User: The target is phosphoenolpyruvate--glycerone phosphotransferase from Salinicoccus: MADILIISHSSKIAEGTKALVEQMAKDVTIHASGGVDGEIGTNIDQISEMLGSTGDDTICFYDIGSSLMNLEMAVEMYDGPHSVHISKAPLVEGSFLAGVESSVGTGTEDILEKLDEMKK

The starting antibody Fv, numbered sequentially along each chain, is: VH: QVQLQQSGAELMKPGASVKISCKATGYDLAWFPLEWVKQRPGHGLEWIGEIFAVLDVINYNEKFKGKATFTADTSSNTAYMQLSSLTSEDSAVYYCARREIGDKPTLGYWGQGTSVTVSS VL: DIKMTQSPSSMYASLGERVTITCKASQDIEDVLSWFQQKPGKSPKTLIYRASDLDDGVPSRFSGSGSGQDYSLTISSLEYEDMGIYYCLQNYRTPLTFGSGTKLEIK

Computed backbone of the complex, before any changes:
């Protein structure tokens, strides 16, 4: 069951997206990271911590392209036992689809294929 | 409470098209993937594809690409499958089924089936 | 595509008998397997999901087991109402694929 990591420059967007996905995707582990000291931004240390605590393969989502840089760096530094994937699907719609699919046991590679079709 | 009501039996000529409806009551059809399944005597059950209307996501079994087309009308809470260029191989019972999400990942609710007969 | 090999294709059993039906997947499907019962003229009904979890309202004489590629449905003591066709389904990877079915008839 793939884990989901939601990255936004806004803590409210990250937490709100997590809350939305949790309504439909029971038992899926969803991590949300957003904001720096109450301001807009991303926190690579927080992202790295969340990746280090994942229990399965992880699919990551981001909103604004500049949050991708910190996410990519955190993924490059990741040396854990699971695969980590960054999706280009829209943050809300993509993480929702991934959450629903993960909750029913869909394999990670199949989820990623579905997400790739969505980004258009 | 949750019900899927399909349209009635169809007797069709080769080369024609048919549109099967699946009306949902007791829930909002848009928020759950809807599966379409074909059953011919001696051939068991075949998955045709699925539609997840809230996300506008449609997945077809490659075998049925060009044969089947899915749509949904969320205002009437009704999904549709159109079968084109009918042949005798399309004579079957067709089901819609709701894919459950969360803690019971199965096809939990099925329509009653729609018989399509294509005359020779 | 993941092929589901279901066995037997048909069987004839007595009331009270223990019945076992098997499905083998062509690859590991991580327990993402359901069992369905279809009675004549009716749509399929879920019995088991996630390989071993009993659906609501399904009699406790039904059980599922297995992992990886090999899965089984067991009826501990066959009852008359259990006559019908049984299918497995994998929902691990698109396209979703069913076993070919097992027709269960009672002596």
């Amino acid at each position: 069951m793939a884990d989901i990591l939601i990255i936004s420059h806004s803590s409210k967007i990250a937490e709100g997206t997590k809350a939305l996905v949790e309504q439909m995707a029971k038992d899926v582990t969803i991590h949300a990271s957003g904001g720096v000291d109450g301001e807009i931004g991303t926190n690579i240390d927080q992202i790295s911590e969340m990746l280090g605590s994942t229990g399965d393969d992880t699919i990551c989502f981001y909103d604004i392209g500049s949050s991708l840089m910190n996410l990519e760096m955190a993924v490059e530094m990741y040396d854990g036992p699971h695969s980590v994937h960054i999706s280009k699907a829209p943050l809300v719609e993509g993480s929702f689809l991934a959450g629903v699919e993960s909750s029913v046991g869909t394999g990670t590679e199949d989820i990623l294929e579905k997400l790739d079709e969505m980004k258009k | 409470q949750v019900q899927l009501q399909q349209s009635g039996a169809e007797l069709m000529k080769p080369g024609a098209s048919v549109k099967i409806s699946c009306k949902a009551t007791g829930y909002d059809l848009a928020w759950f993937p809807l599966e379409w399944v074909k059953q011919r005597p001696g051939h068991g059950l075949e998955w045709i594809g699925e539609i997840f209307a809230v996300l506008d996501v449609i997945n077809y079994n490659e075998k049925f690409k060009g044969k089947a087309t899915f749509t949904a009308d969320t205002s009437s809470n009704t999904a549709y499958m159109q079968l084109s260029s009918l042949t005798s191989e399309d004579s079957a019972v067709y089901y819609c089924a709701r894919r459950e999400i969360g803690d019971k990942p199965t096809l939990g609710y099925w329509g009653q089936g729609t018989s399509v007969t294509v005359s020779s | 595509d993941i092929k589901m090999t279901q066995s037997p294709s048909s069987m004839y059993a007595s009331l009270g008998e223990r019945v076992t039906i098997t499905c083998k997947a062509s690859q590991d499907i991580e327990d993402v397997l359901s069992w369905f019962q279809q009675k004549p003229g009716k749509s399929p009904k879920t019995l088991i999901y996630r390989a071993s979890d009993l659906d609501d309202g399904v009699p406790s004489r039904f059980s599922g087991s297995g992992s990886g590629q090999d899965y089984s449905l067991t009826i501990s003591s066959l009852e008359y109402e259990d006559m019908g066709i049984y299918y497995c389904l994998q929902n691990y990877r698109t396209p979703l694929t069913f076993g070919s079915g097992t027709k269960l008839e009672i002596k």

All structures and binding effects here are computed, and only experiments could confirm them. What does light-chain Y92F do?

Expert: Predicted affinity holds steady, so the starting design remains the baseline. In CDR-L3, both Tyr92 and Phe92 rest against target Gly107 and share a backbone hydrogen bond with it. The hydroxyl appears dispensable.

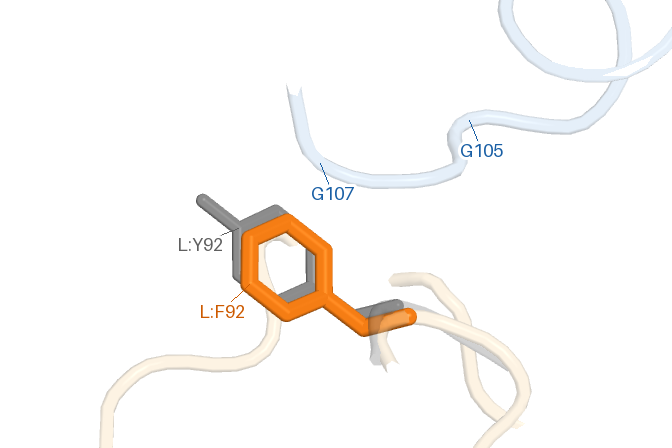
Light-chain Y92F near target Gly105 and Gly107, with the old side chain gray, the new one orange and target residues blue. The close-ups each come from a single predicted structure, whose polar contacts are dashed; the discussion ignores those that don't recur across predictions.

User: What about light-chain Y92R?

Expert: It is expected to hurt. Arginine keeps the backbone hydrogen bond but loses the packing against target Gly107. Glycine leaves its backbone exposed, and a flat ring probably covers that surface better than a flexible, charged side chain.

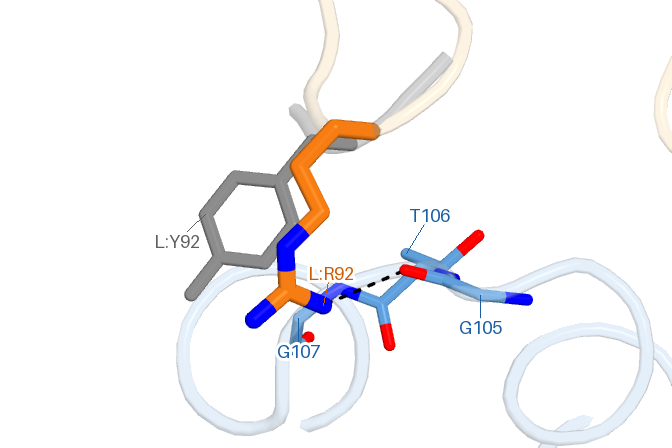
Light-chain Y92R near target Gly105, Thr106 and Gly107.

User: And heavy-chain L55N with G102L?

Expert: Predicted affinity falls sharply. In the baseline, CDR-H2 Leu55 lies against target Glu93, Phe96 and Leu97, while CDR-H3 Gly102 grazes target Ser103 and nearby residues. The mutant cannot be placed reliably. Polar asparagine may suit that largely hydrophobic patch poorly, or leucine may crowd the space around the former glycine; the effects cannot be separated.

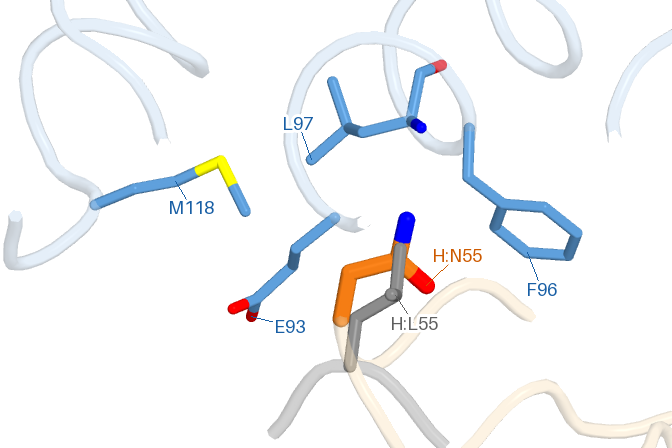
Heavy-chain L55N near target Glu93, Phe96, Leu97 and Met118.

User: How does heavy-chain P33K fare?

Expert: Predicted affinity rises, and this mutant becomes the baseline. Pro33 in CDR-H1 has no consistent target contact, whereas lysine packs against target Glu101 and forms a salt bridge with it. That plausibly outweighs the like charge of nearby target Lys114.

Other contacts shift too. Heavy-chain Arg99 gives up its own bridge to target Glu101, and heavy-chain Ile101 leaves target Val100. Target Val104 gains packing from heavy-chain Arg99 and a hydrogen bond from light-chain Asn91, while light-chain Arg93 adds a bridge to target Asp110.

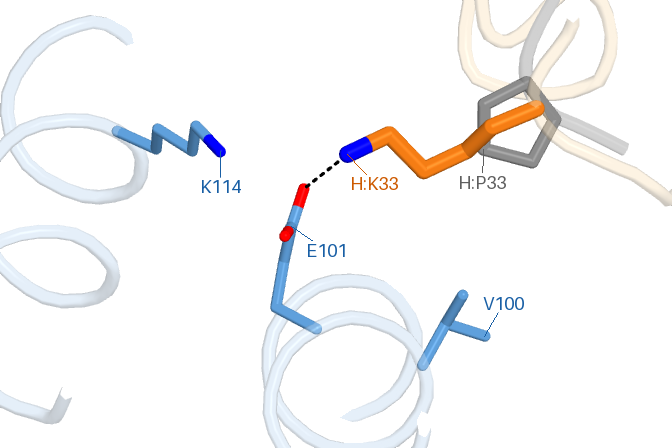
Heavy-chain P33K near target Val100, Glu101 and Lys114.

User: What happens with heavy-chain L55H?

Expert: This substitution is expected to hurt badly. Leucine's fit against target Glu93, Phe96 and Leu97 gives way to an uncertain binding arrangement. Histidine's polar, rigid ring is probably a poor match for this helical surface.

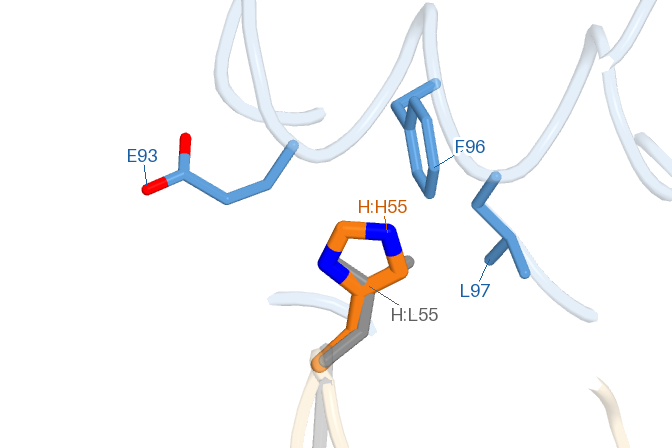
Heavy-chain L55H, overlaid on the baseline pose, near target Glu93, Phe96 and Leu97.

User: And heavy-chain L55V with I101T?

Expert: Predicted affinity falls. Valine keeps target Glu93 and Leu97 but trades Phe96 for Met118. In CDR-H3, isoleucine's packing against target Met24 and Val104 dwindles to threonine's faint contact with Met24 and Val100. Both smaller side chains may cost hydrophobic burial, which new contacts from heavy-chain Val54, Val57 and Asn59 apparently do not repay.

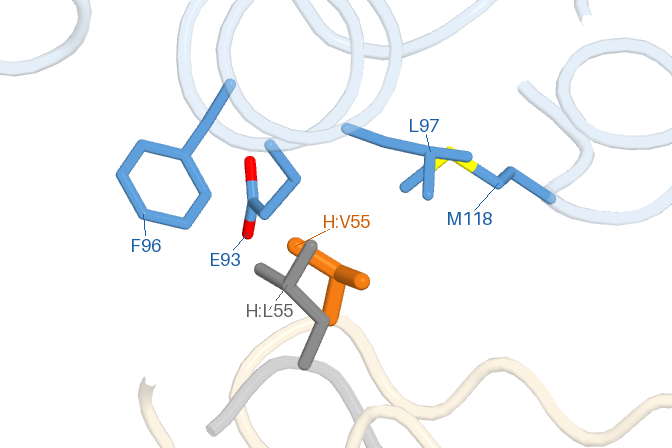
Heavy-chain L55V near target Glu93, Phe96, Leu97 and Met118.

User: What about heavy-chain D56S with light-chain R93K?

Expert: Predicted affinity barely moves, and the baseline stays. Neither residue at heavy-chain 56 contacts the target consistently. Light-chain Lys93 still leans on target Asp110 but lacks arginine's salt bridges to Asp110 and Glu113, suggesting those bridges are not essential.

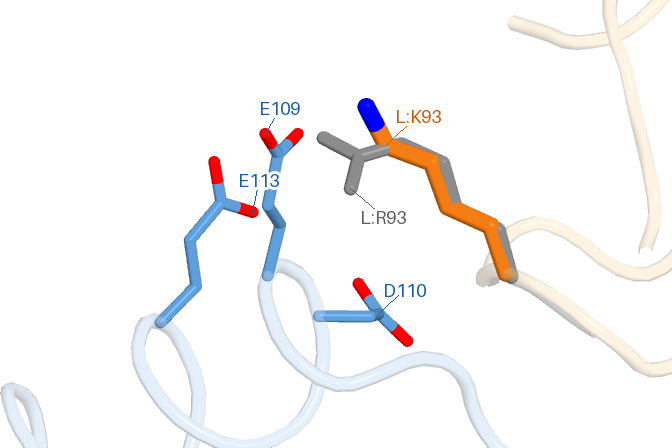
Light-chain R93K near target Glu109, Asp110 and Glu113.

User: And light-chain R93D?

Expert: Predicted affinity falls steeply. Aspartate still touches target Asp110, but the salt bridges disappear, two negative charges meet and the antibody shifts position. Since lysine seems tolerated without those bridges, repulsion from this acidic patch is the likelier cause.

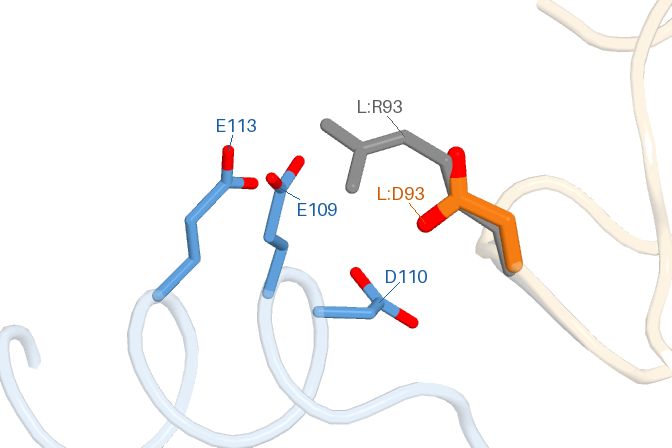
Light-chain R93D near target Glu109, Asp110 and Glu113.

User: What does heavy-chain F52Y do?

Expert: It is expected to make little difference and is not kept. Phe52 in CDR-H2 covers target Phe96, Leu97 and Val100. Tyrosine loses the Leu97 contact, but its ring apparently preserves enough hydrophobic packing through the other two.

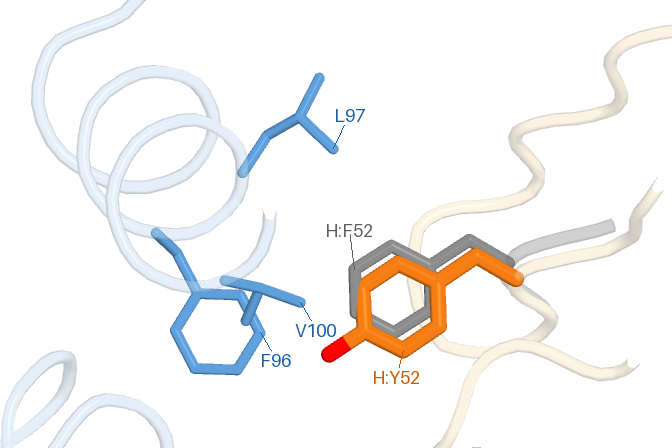
Heavy-chain F52Y near target Phe96, Leu97 and Val100.

User: How about heavy-chain I101P with light-chain R93K?

Expert: The pair is expected to help, and both enter the baseline. Proline sits against target Ser103 and Val104, where isoleucine meets Met24 and Val104, and heavy-chain Lys33 gains contact with target Val100. Light-chain Lys93 again touches target Asp110 without the salt bridges. Because R93K looks neutral alongside D56S, proline may be contributing by stiffening CDR-H3, though no mutant tests it alone.

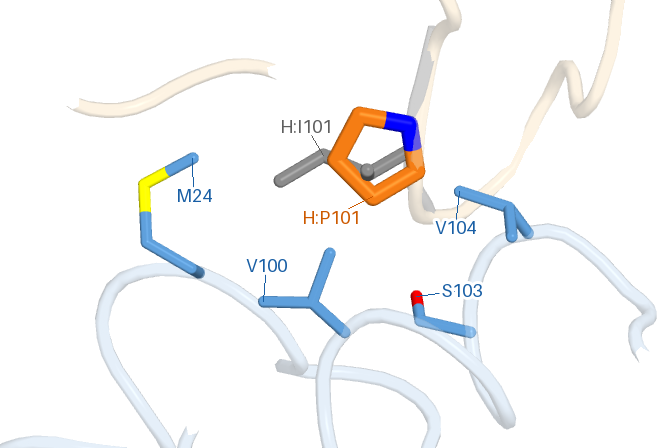
Heavy-chain I101P near target Met24, Val100, Ser103 and Val104.

User: What of heavy-chain F32K with light-chain Y92A?

Expert: Predicted affinity falls a long way. The mutant removes two rings, heavy-chain Phe32 against target Met24 and light-chain Tyr92 against target Gly107, and yields no dependable pose. Either loss could matter, as could placing a charge beside methionine.

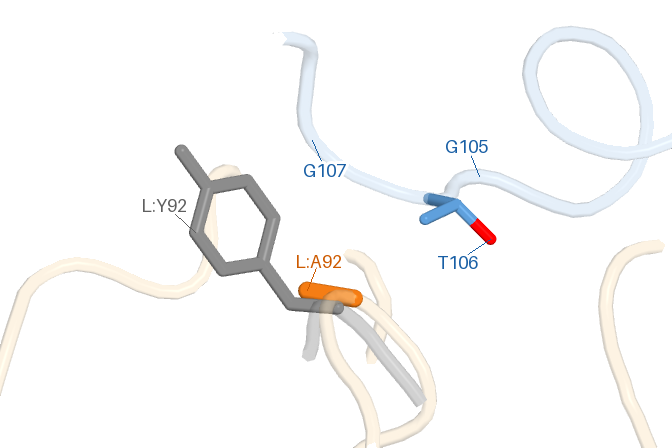
Light-chain Y92A, overlaid on the baseline pose, near target Gly105, Thr106 and Gly107.

User: And heavy-chain F52L with P101E?

Expert: Together they are expected to hurt severely. The baseline's phenylalanine covers target Phe96, Leu97 and Val100, and its proline meets target Ser103 and Val104; the mutant's contacts are too uncertain to describe. Leucine may cover less surface, while glutamate may loosen the loop or be repelled by target Glu101.

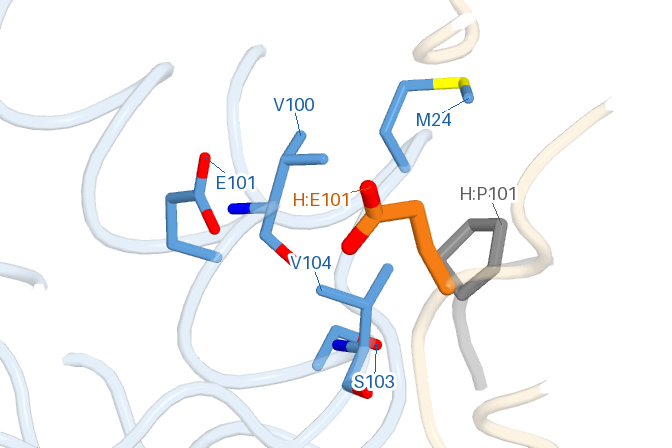
Heavy-chain P101E, overlaid on the baseline pose, near target Glu101, Ser103 and Val104.

User: What about heavy-chain L55I with light-chain N91Y?

Expert: Predicted affinity is essentially unchanged, so neither carries forward. Isoleucine keeps leucine's contacts with target Glu93, Phe96 and Leu97, and heavy-chain Val54 now reaches Phe96. Tyrosine replaces asparagine's hydrogen bond to the target Val104 backbone with packing against that residue, possibly an even trade.

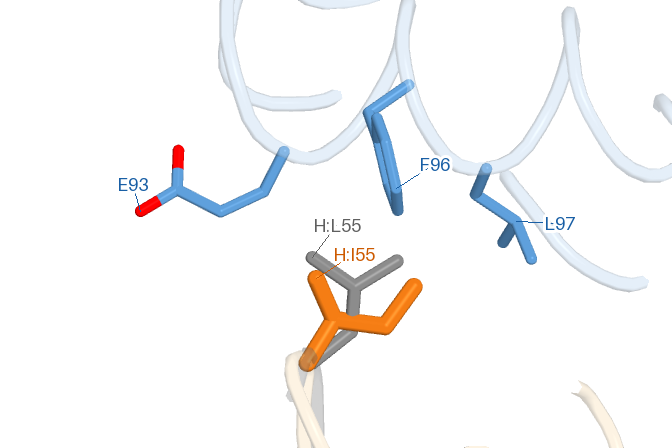
Heavy-chain L55I near target Glu93, Phe96 and Leu97.

User: And light-chain K93L with T94P?

Expert: A large fall in affinity is predicted. In the baseline, lysine rests on target Asp110, while threonine hydrogen-bonds to target Asp110 and Lys114. The mutant has no trustworthy placement. Proline lacks both threonine's hydroxyl and its backbone NH, and leucine removes a positive charge beside an acidic patch, so either could be responsible.

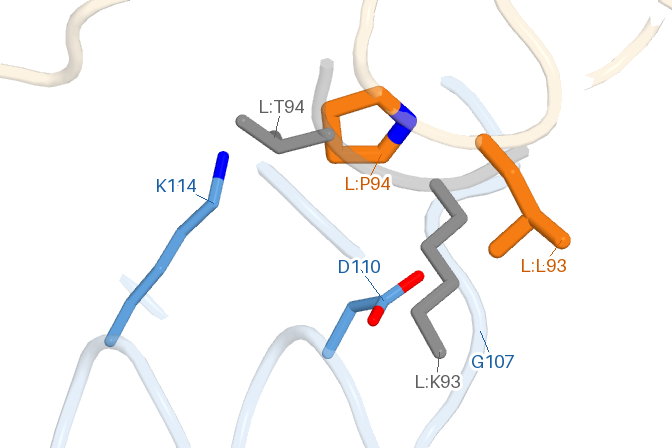
Light-chain K93L and T94P near target Gly107, Asp110 and Lys114.

User: How does heavy-chain W31M with light-chain V32Q fare?

Expert: Predicted affinity rises, making this mutant the baseline. In CDR-H1, tryptophan touches target Phe96, whereas methionine settles against target Met24. In CDR-L1, glutamine keeps valine's contact with target Gly105. Light-chain Arg50 loses a salt bridge to target Asp27. These contacts do not clearly explain the gain, and neither substitution can take sole credit.

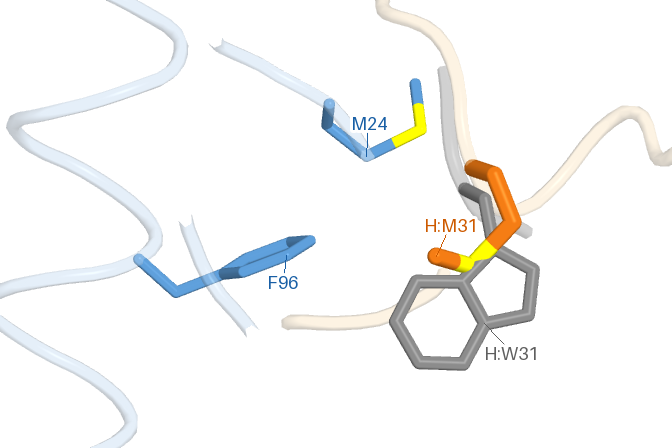
Heavy-chain W31M near target Met24 and Phe96.

User: What does light-chain N91H do?

Expert: Predicted affinity stays level, and asparagine is retained. Histidine makes the same hydrogen bond to the target Val104 backbone. Heavy-chain Arg99 loses its hydrogen bond to target Thr106, with no evident net cost.

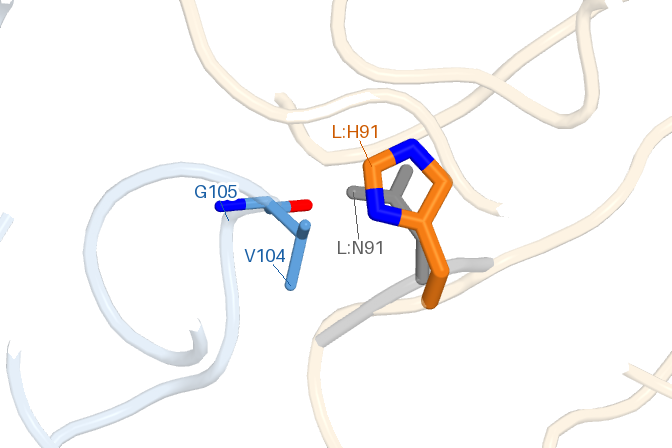
Light-chain N91H near target Val104 and Gly105.

User: Which design comes out best, and what does this target want?

Expert: The best carries heavy-chain W31M, P33K and I101P with light-chain V32Q and R93K, and its predicted affinity is far above the start's: VH: QVQLQQSGAELMKPGASVKISCKATGYDLAMFKLEWVKQRPGHGLEWIGEIFAVLDVINYNEKFKGKATFTADTSSNTAYMQLSSLTSEDSAVYYCARREPGDKPTLGYWGQGTSVTVSS VL: DIKMTQSPSSMYASLGERVTITCKASQDIEDQLSWFQQKPGKSPKTLIYRASDLDDGVPSRFSGSGSGQDYSLTISSLEYEDMGIYYCLQNYKTPLTFGSGTKLEIK

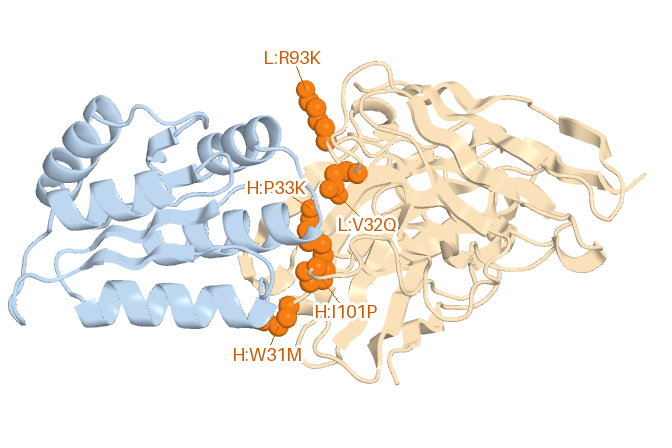
The final complex, with the target pale blue, the antibody pale orange and the substituted side chains as orange spheres.

The predictions favor hydrophobic cover for target Phe96, Leu97 and Val100: an aromatic ring at heavy-chain 52, and leucine or perhaps isoleucine at 55. They favor heavy-chain Lys33 opposite target Glu101. Heavy-chain Pro101 against target Ser103 and Val104, and heavy-chain Met31 and Phe32 against target Met24, also look suitable, though that evidence comes from paired substitutions.

On the light chain, they favor an aromatic residue at 92 over target Gly107, and arginine or lysine at 93 with hydrogen-bonding Thr94 beside target Asp110. Light-chain 91 is more permissive.

They argue against histidine at heavy-chain 55, arginine at light-chain 92 and negative charge at light-chain 93. More tentatively, they discourage small or polar side chains at heavy-chain 55, polar or acidic ones at heavy-chain 101, bulk at heavy-chain 102 and proline at light-chain 94.